Mutating a nanobody against ribosomal protein S30

The target was 30S ribosomal protein S30 from Colwellia sp. MT41.

Target sequence: MKIKISGHHVEITEGIKQSIENKFAKISKHYPSIMTLNSTITVEPHIQKLEVTTLYEGEKVTVNASDKQLYVAIAKVAKKLQVALARRKGVLSAKFNNKFVVQQTDLSQLS

Starting nanobody, numbered sequentially along the chain: EVQLVESGGGLVQAGGSLRLSCVASGISVSSFAFAWYRQPPGNERDWVATITSLILFYADSVKGRFTVSRDNAKNTLYLQMNSLEPEDTATYYCWDMFRNIWGQGTLVTVSS

Here is the predicted structure of the unmutated complex.
Amino acid sequence: MKIKISGHHVEITEGIKQSIENKFAKISKHYPSIMTLNSTITVEPHIQKLEVTTLYEGEKVTVNASDKQLYVAIAKVAKKLQVALARRKGVLSAKFNNKFVVQQTDLSQLS
Amino acid sequence: EVQLVESGGGLVQAGGSLRLSCVASGISVSSFAFAWYRQPPGNERDWVATITSLILFYADSVKGRFTVSRDNAKNTLYLQMNSLEPEDTATYYCWDMFRNIWGQGTLVTVSS
Repeated sequence: MKIKISGHHVEITEGIKQSIENKFAKISKHYPSIMTLNSTITVEPHIQKLEVTTLYEGEKVTVNASDKQLYVAIAKVAKKLQVALARRKGVLSAKFNNKFVVQQTDLSQLS
Repeated sequence: EVQLVESGGGLVQAGGSLRLSCVASGISVSSFAFAWYRQPPGNERDWVATITSLILFYADSVKGRFTVSRDNAKNTLYLQMNSLEPEDTATYYCWDMFRNIWGQGTLVTVSS
């Protein structure tokens, strides 16, 4: 998974890049079909905003978070993305399990 | 062991000038964004200015009078305060916006 990071009102340093990559490492492992995360950091006078957009199984997923400190905003966005991806995965799994339950019922009848 | 240490505060008459310094250790002043806040006696901390690698932001109450800058070689942030008013009396803090690190503050008193 490639993480593209851009900044509005700030240049992206290696330290910022490392922090984002570290926080999203777990998502990369659990969602290997995701090819790219697009991250945008916006600095405003009192608040740091982070927006992450990706494509997961044909659907565009966008999450936002903000905080007085960037480190917390990164953690919030990572959690929101995990929740959004898990919700989408649950919808897909429910459709698959519905078809699989029909087939599994047939298998249970054979056993 | 990330530290921010402010200095340069003191007593000054209205209309005067002071330059505050914030020396960083364990973190670079260019790492992300830093801010100056002030806490007037008996009041909450108020935002003063923010500096990033690309842009500066100022509170309306200090625009045109205060200037934020940094010296990467000395790892130091500066707040140049001109045309000081009694309402500028406060303890001034620098703040690391990446990890929420605050300095101990430096007191500025502006007499009329």

All structures and binding outcomes here were computed rather than measured.

1. The first round made S53F+F98N, in CDR2 and CDR3. In silico, affinity declined sharply relative to the parent, here the starting design. Binder S53 had hydrogen-bonded to the backbone of target E11, while binder F98 had rested against target S19, L70 and Y71. The variant could not be placed reliably, so its contacts were unknown. A small polar amide seemed a poor substitute for a ring on that largely hydrophobic patch, though the bulk at 53 may also have hurt.

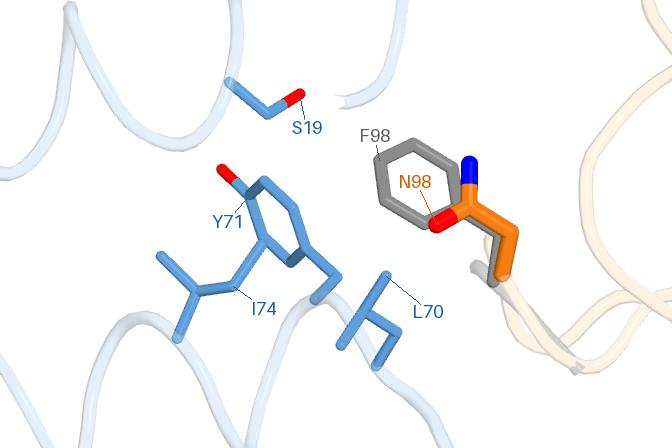
F98N overlaid on the parent's pose near target S19, L70, Y71 and I74, with the old side chain gray, the new one orange and target residues blue. Each close-up shows one of several predicted models, with close polar atoms joined by dashes; the description keeps to bonds found in a majority of the models.

2. So here's the deal with S31T+F98H, in CDR1 and CDR3: it was predicted to bind worse than the parent. Binder S31 had hydrogen-bonded to target T13 through its own backbone, which threonine could in principle do too. Histidine kept a ring at 98, but a more polar one, perhaps less suited to target L70. With no dependable model of the complex, neither mutation could be singled out.

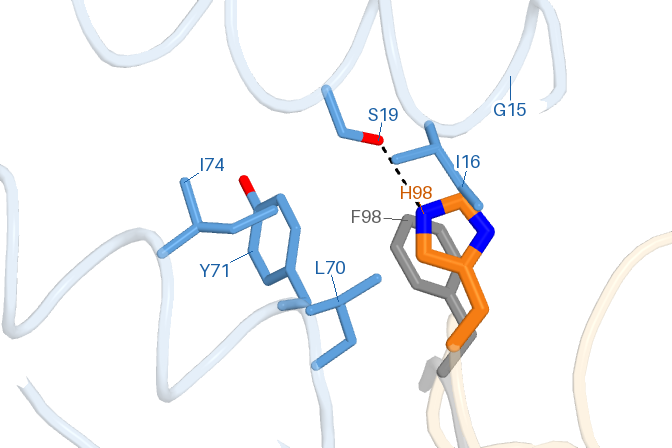
F98H beside target I16, S19, L70 and Y71.

3. The CDR2 variant L54K+I55R was predicted to bind about as well as the parent. Binder K54 lay along target H9, V10 and E11 just as leucine had, presumably using the hydrocarbon stretch of its side chain. Binder R55 kept isoleucine's contact with target H9 and added a hydrogen bond to it, but framework W47 lost its bond to the backbone of target P45. Gain and loss may have cancelled, and the starting design remained the parent.

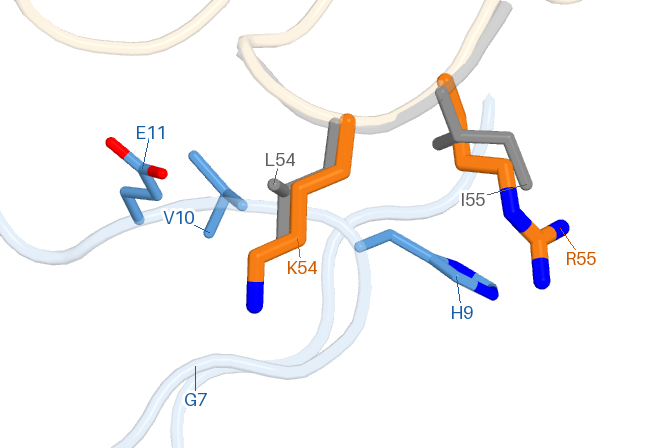
L54K+I55R with target G7, H9, V10 and E11.

4. Next came L54Y+R99M, in CDR2 and CDR3, and computed affinity declined relative to the parent. Binder L54 had covered the target's H9 to E11 loop, whereas binder R99 had only grazed target Q69 and Y71. No trustworthy pose emerged. A rigid ring may have fitted that loop less well than an aliphatic chain, or replacing the charged arginine may have carried a cost.

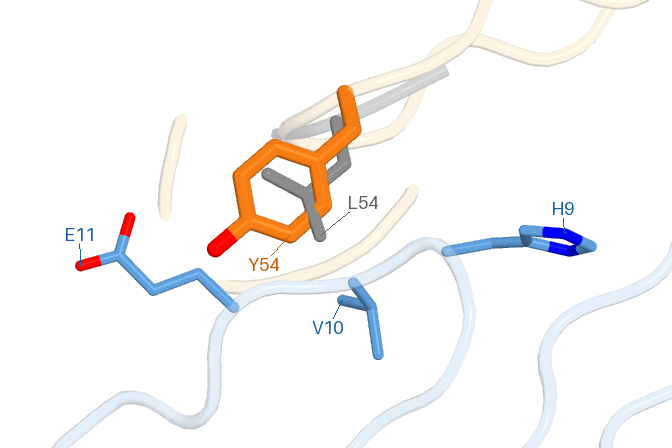
L54Y next to target H9, V10 and E11.

5. Here's the deal with L54K+F57W, both in CDR2: it was predicted to bind better, and it became the parent. Binder K54 again kept leucine's contacts, and binder W57 met the same target residues as phenylalanine had: H9, V43, E44 and P45. Binder W47 again lost its hydrogen bond to target P45, so the contacts alone did not explain the gain. The broader indole may have covered that surface more fully, although F57W was never tested alone.

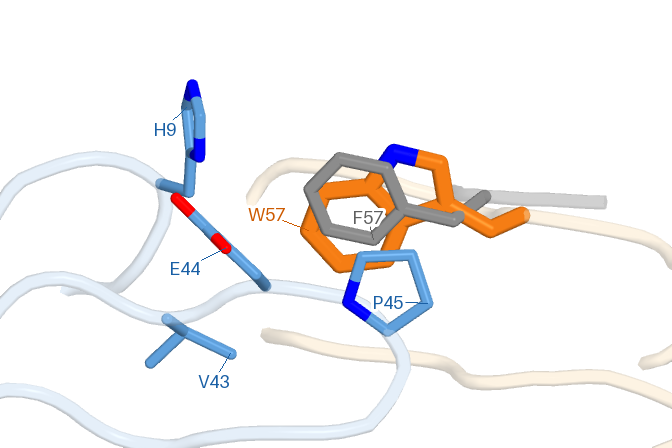
F57W with target H9, V43, E44 and P45.

6. The F32V+N100E variant, mutated in CDR1 and CDR3, was expected to bind far less avidly than the parent. Binder F32 had nestled among target V10, I16, I41, V43, Q48 and L70, a mostly hydrophobic pocket. Binder N100 had touched target Q69 and made a backbone hydrogen bond to it. The variant's placement was uncertain, but valine was plausibly too short to fill the pocket, and the new negative charge may have added to the damage.

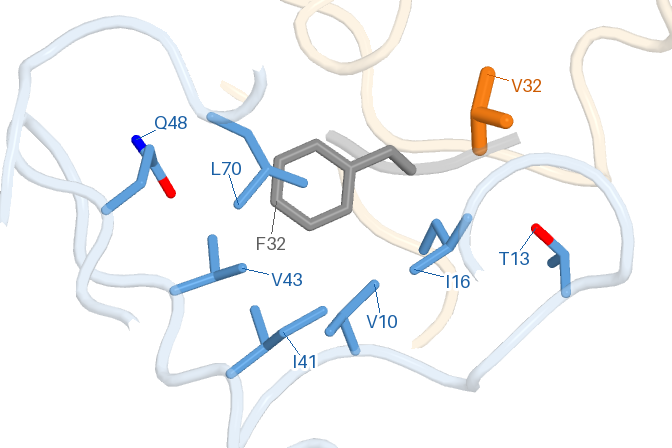
F32V among target V10, I16, I41, V43, Q48 and L70.

7. This round paired CDR2 and CDR3 mutations in T52Y+R99H. In silico, affinity fell far below the parent's. Binder T52 had hydrogen-bonded to the backbone of target H9 while tucking against target V10 and V43, a good use of threonine's hydroxyl and methyl groups. Tyrosine probably could not fit the same space. That remained an inference, since no convincing complex was obtained and the peripheral binder R99 changed too.

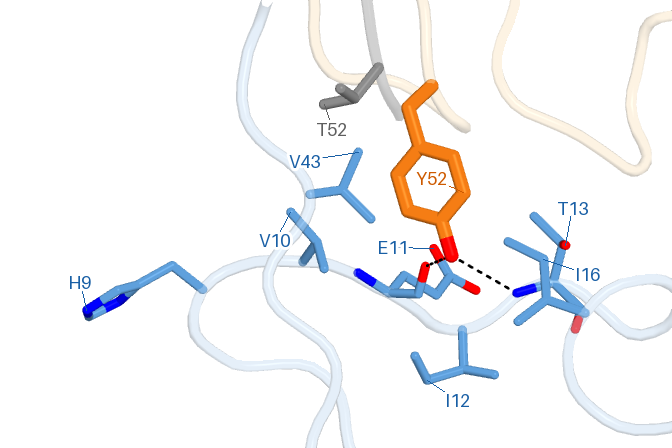
T52Y near target H9, V10, E11 and V43.

8. The story with S31N+M97A, in CDR1 and CDR3, was that predicted binding got far better, making this the new parent. Binder N31 kept serine's backbone hydrogen bond to target T13 and added one from its side chain. Binder A97 gave up methionine's contact with target Q48 but held its backbone pairing with target L70, and binder F98 now bonded to the L70 backbone as well. Binder T50 eased away from target P45. The smaller residue at 97 may have let CDR3 settle closer, but the credit belonged to the pair.

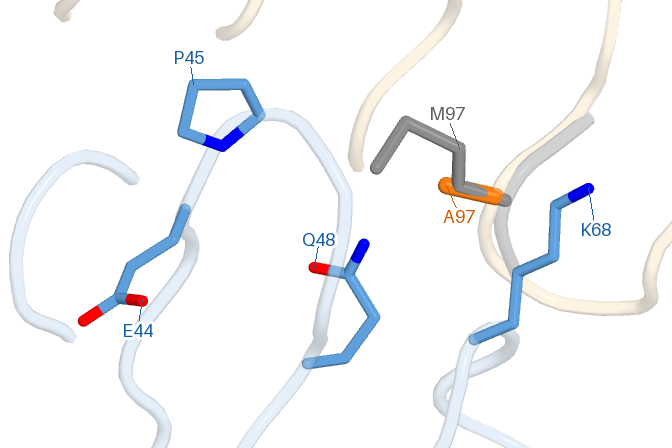
M97A with target E44, P45, Q48 and K68.

9. The CDR1 variant N31I+F32I was predicted to bind much less avidly than the parent. Binder I31 retained the backbone hydrogen bond to target T13 but had no polar group for the side-chain bond. Binder I32 still reached target I16, V43 and L70, yet lost V10, I41 and Q48. Together with round 6, this suggested that the pocket needed phenylalanine's size and flat shape as well as its hydrophobicity.

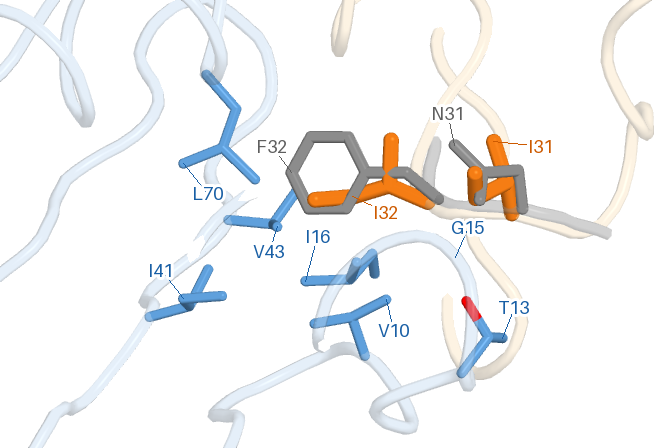
N31I+F32I beside target V10, T13, I16, I41, V43 and L70.

10. With K54Y+W57V, both in CDR2, modelled affinity dropped steeply relative to the parent. Binder K54 had run along target H9, V10 and E11, and binder W57 had spanned target H9, V43, E44 and P45. The new contacts could not be determined. Valine was unlikely to cover what the indole had, and tyrosine at 54 had now appeared in two losing pairs, so either could have contributed.

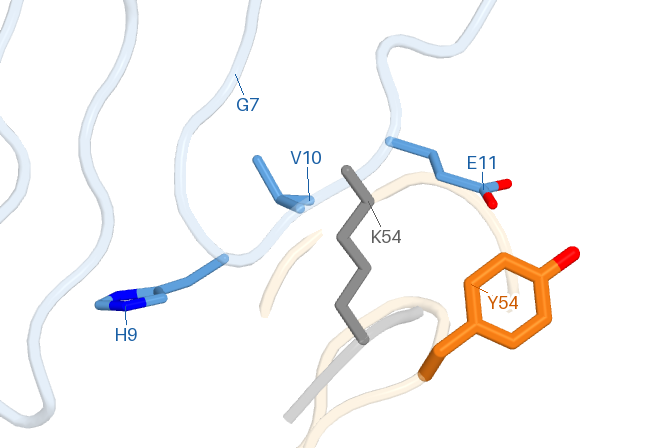
K54Y superimposed on the parent's pose, with target G7, H9, V10 and E11.

11. So here's the deal with T50F+I55K, also in CDR2: it was predicted to bind better, and both mutations were carried forward. Binder T50 had only brushed target P45, whereas F50 lay against target V43, E44 and P45. Binder K55 touched target H9 as isoleucine had. Meanwhile binder W57 let go of target V43 and E44, and binder F32 of target I41. The new ring seemed to take over part of the tryptophan's surface, perhaps filling it more snugly, though the lysine may have helped too.

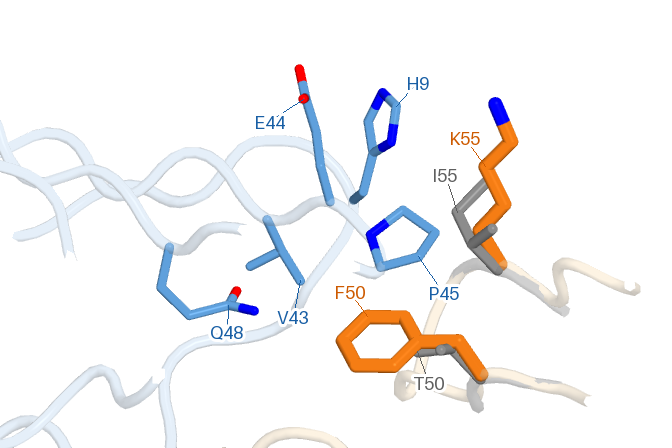
T50F+I55K with target H9, V43, E44, P45 and Q48.

12. The S53E+N100R variant, spanning CDR2 and CDR3, was expected to bind far less avidly than the parent. Binder S53 had sat against target E11 and hydrogen-bonded to its backbone, and binder N100 had leaned on target Q69. There was no reliable structure to inspect. Glutamate at 53 removed the hydroxyl donor and would have put like charges together, while arginine at 100 might have been repelled by nearby target K68.

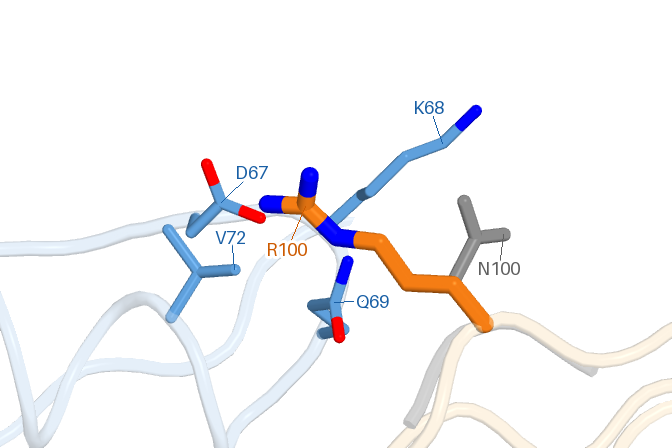
N100R overlaid on the parent's pose, near target D67, K68, Q69 and V72.

13. For F50M+N100L, again in CDR2 and CDR3, affinity declined in silico relative to the parent. Binder M50 held on to target P45 but lost V43 and E44, while binder L100 touched target Q69 as asparagine had. Binder F32 regained target I41 and binder W57 regained target V43, evidently without making up the difference. The missing ring at 50 was the most visible explanation, although leucine beside a polar glutamine could also have been unfavorable.

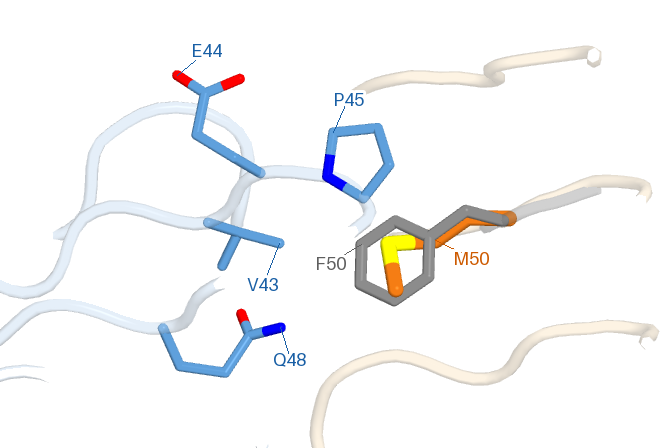
F50M next to target V43, E44, P45 and Q48.

14. The deal with the CDR2 pair F50T+W57Y was that it was predicted to bind far worse than the parent. Binder F50 had covered target V43 through P45, with binder W57 alongside on target H9 and P45. Shrinking both probably stripped too much surface from around that proline, a residue that often pairs well with aromatic rings. The modelled pose was too uncertain to confirm this.

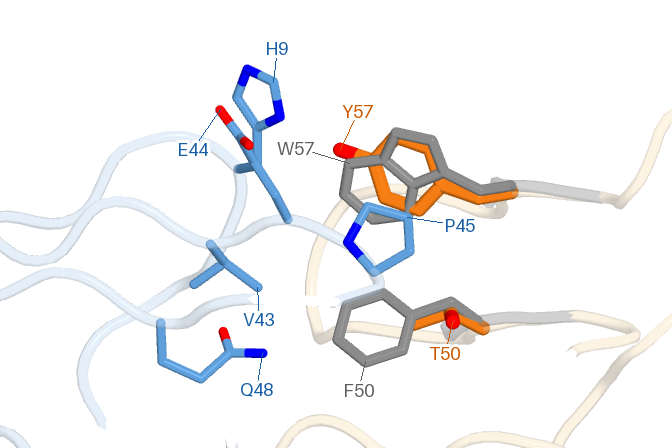
F50T+W57Y placed on the parent's pose, with target H9, V43, E44, P45 and Q48.

15. The F50T+A97M variant restored two starting residues, in CDR2 and CDR3, and was predicted to bind less avidly than the parent. Binder T50 reached only target P45, and binder W57 picked up target V43 again. Binder M97 kept alanine's backbone bond to target L70. The loss was milder than in round 14, which shared F50T, hinting that tryptophan at 57 could partly cover for a small residue at 50.

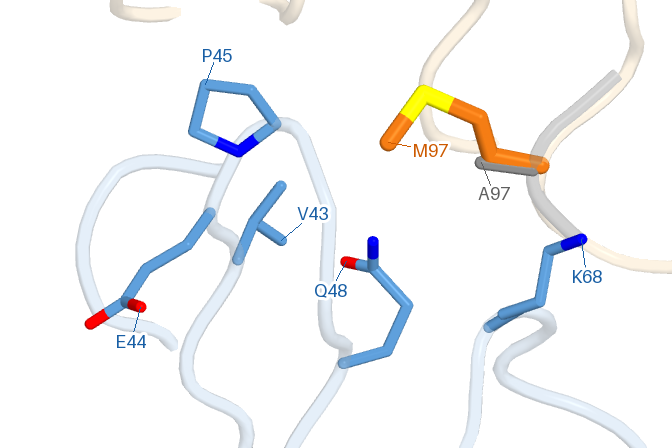
A97M near target V43, E44, P45, Q48 and K68.

16. With F50H+F98T, in CDR2 and CDR3, computed affinity fell far below the parent's. Binder F50 had lain on target V43, E44 and P45. Binder F98 had pressed against target I16, S19 and L70, with backbone bonds to target L70 and Y71. The variant gave no credible pose. Smaller, more polar side chains probably weakened both hydrophobic contacts, consistent with the earlier losses involving position 98.

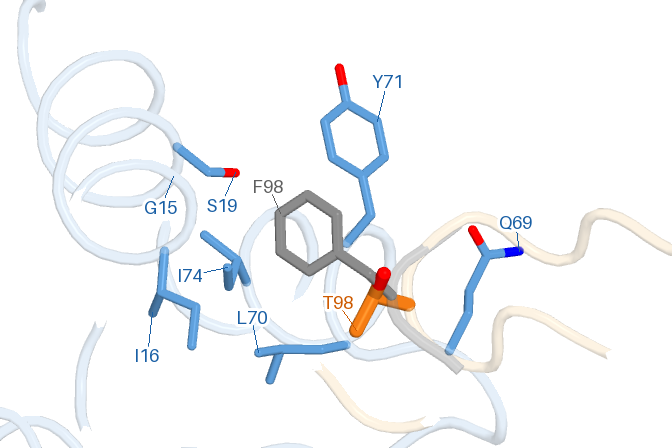
F98T superimposed on the parent's pose, beside target I16, S19, L70 and Y71.

The best design overall came from round 11. It carried S31N+T50F+L54K+I55K+F57W+M97A and was predicted to bind far better than the start, with a confidently modelled interface.

Final sequence: EVQLVESGGGLVQAGGSLRLSCVASGISVSNFAFAWYRQPPGNERDWVAFITSKKLWYADSVKGRFTVSRDNAKNTLYLQMNSLEPEDTATYYCWDAFRNIWGQGTLVTVSS

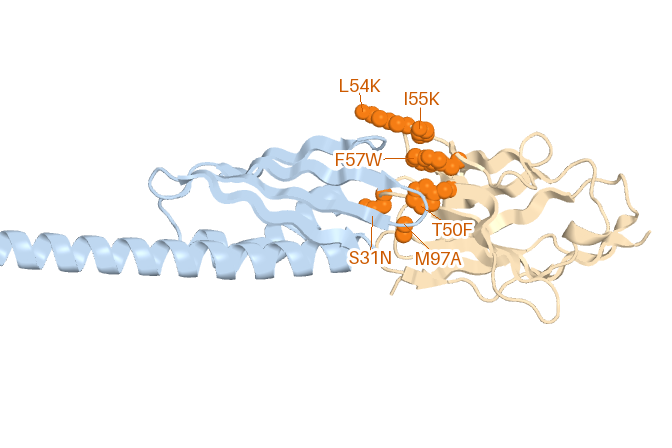
The whole final complex, with the target pale blue, the binder pale orange and side chains that differ from the start shown as orange spheres.

Above all, the predictions favored aromatic side chains on this target's hydrophobic surfaces. Binder F32 filled the pocket around target V10, I16, V43 and L70, binder F98 covered target I16, S19 and L70, and binder F50 and W57 joined W47 around target P45. Every variant that put something smaller in place of F32, F50, W57 or F98 lost predicted affinity, although each also carried a second mutation.

Between those rings, the models favored compact residues that supported hydrogen bonding: binder N31 to target T13, binder T52 and S53 to the backbone of target H9 and E11, and binder A97 pairing its backbone with target L70. Lysines at binder 54 and 55 were accommodated along the target's H9 loop, and binder N100 was best left beside target Q69. The same paired evidence argued against bulky rings at binder 52 to 54, an acid at 53 facing target E11, and a side chain at 31 that could not hydrogen-bond.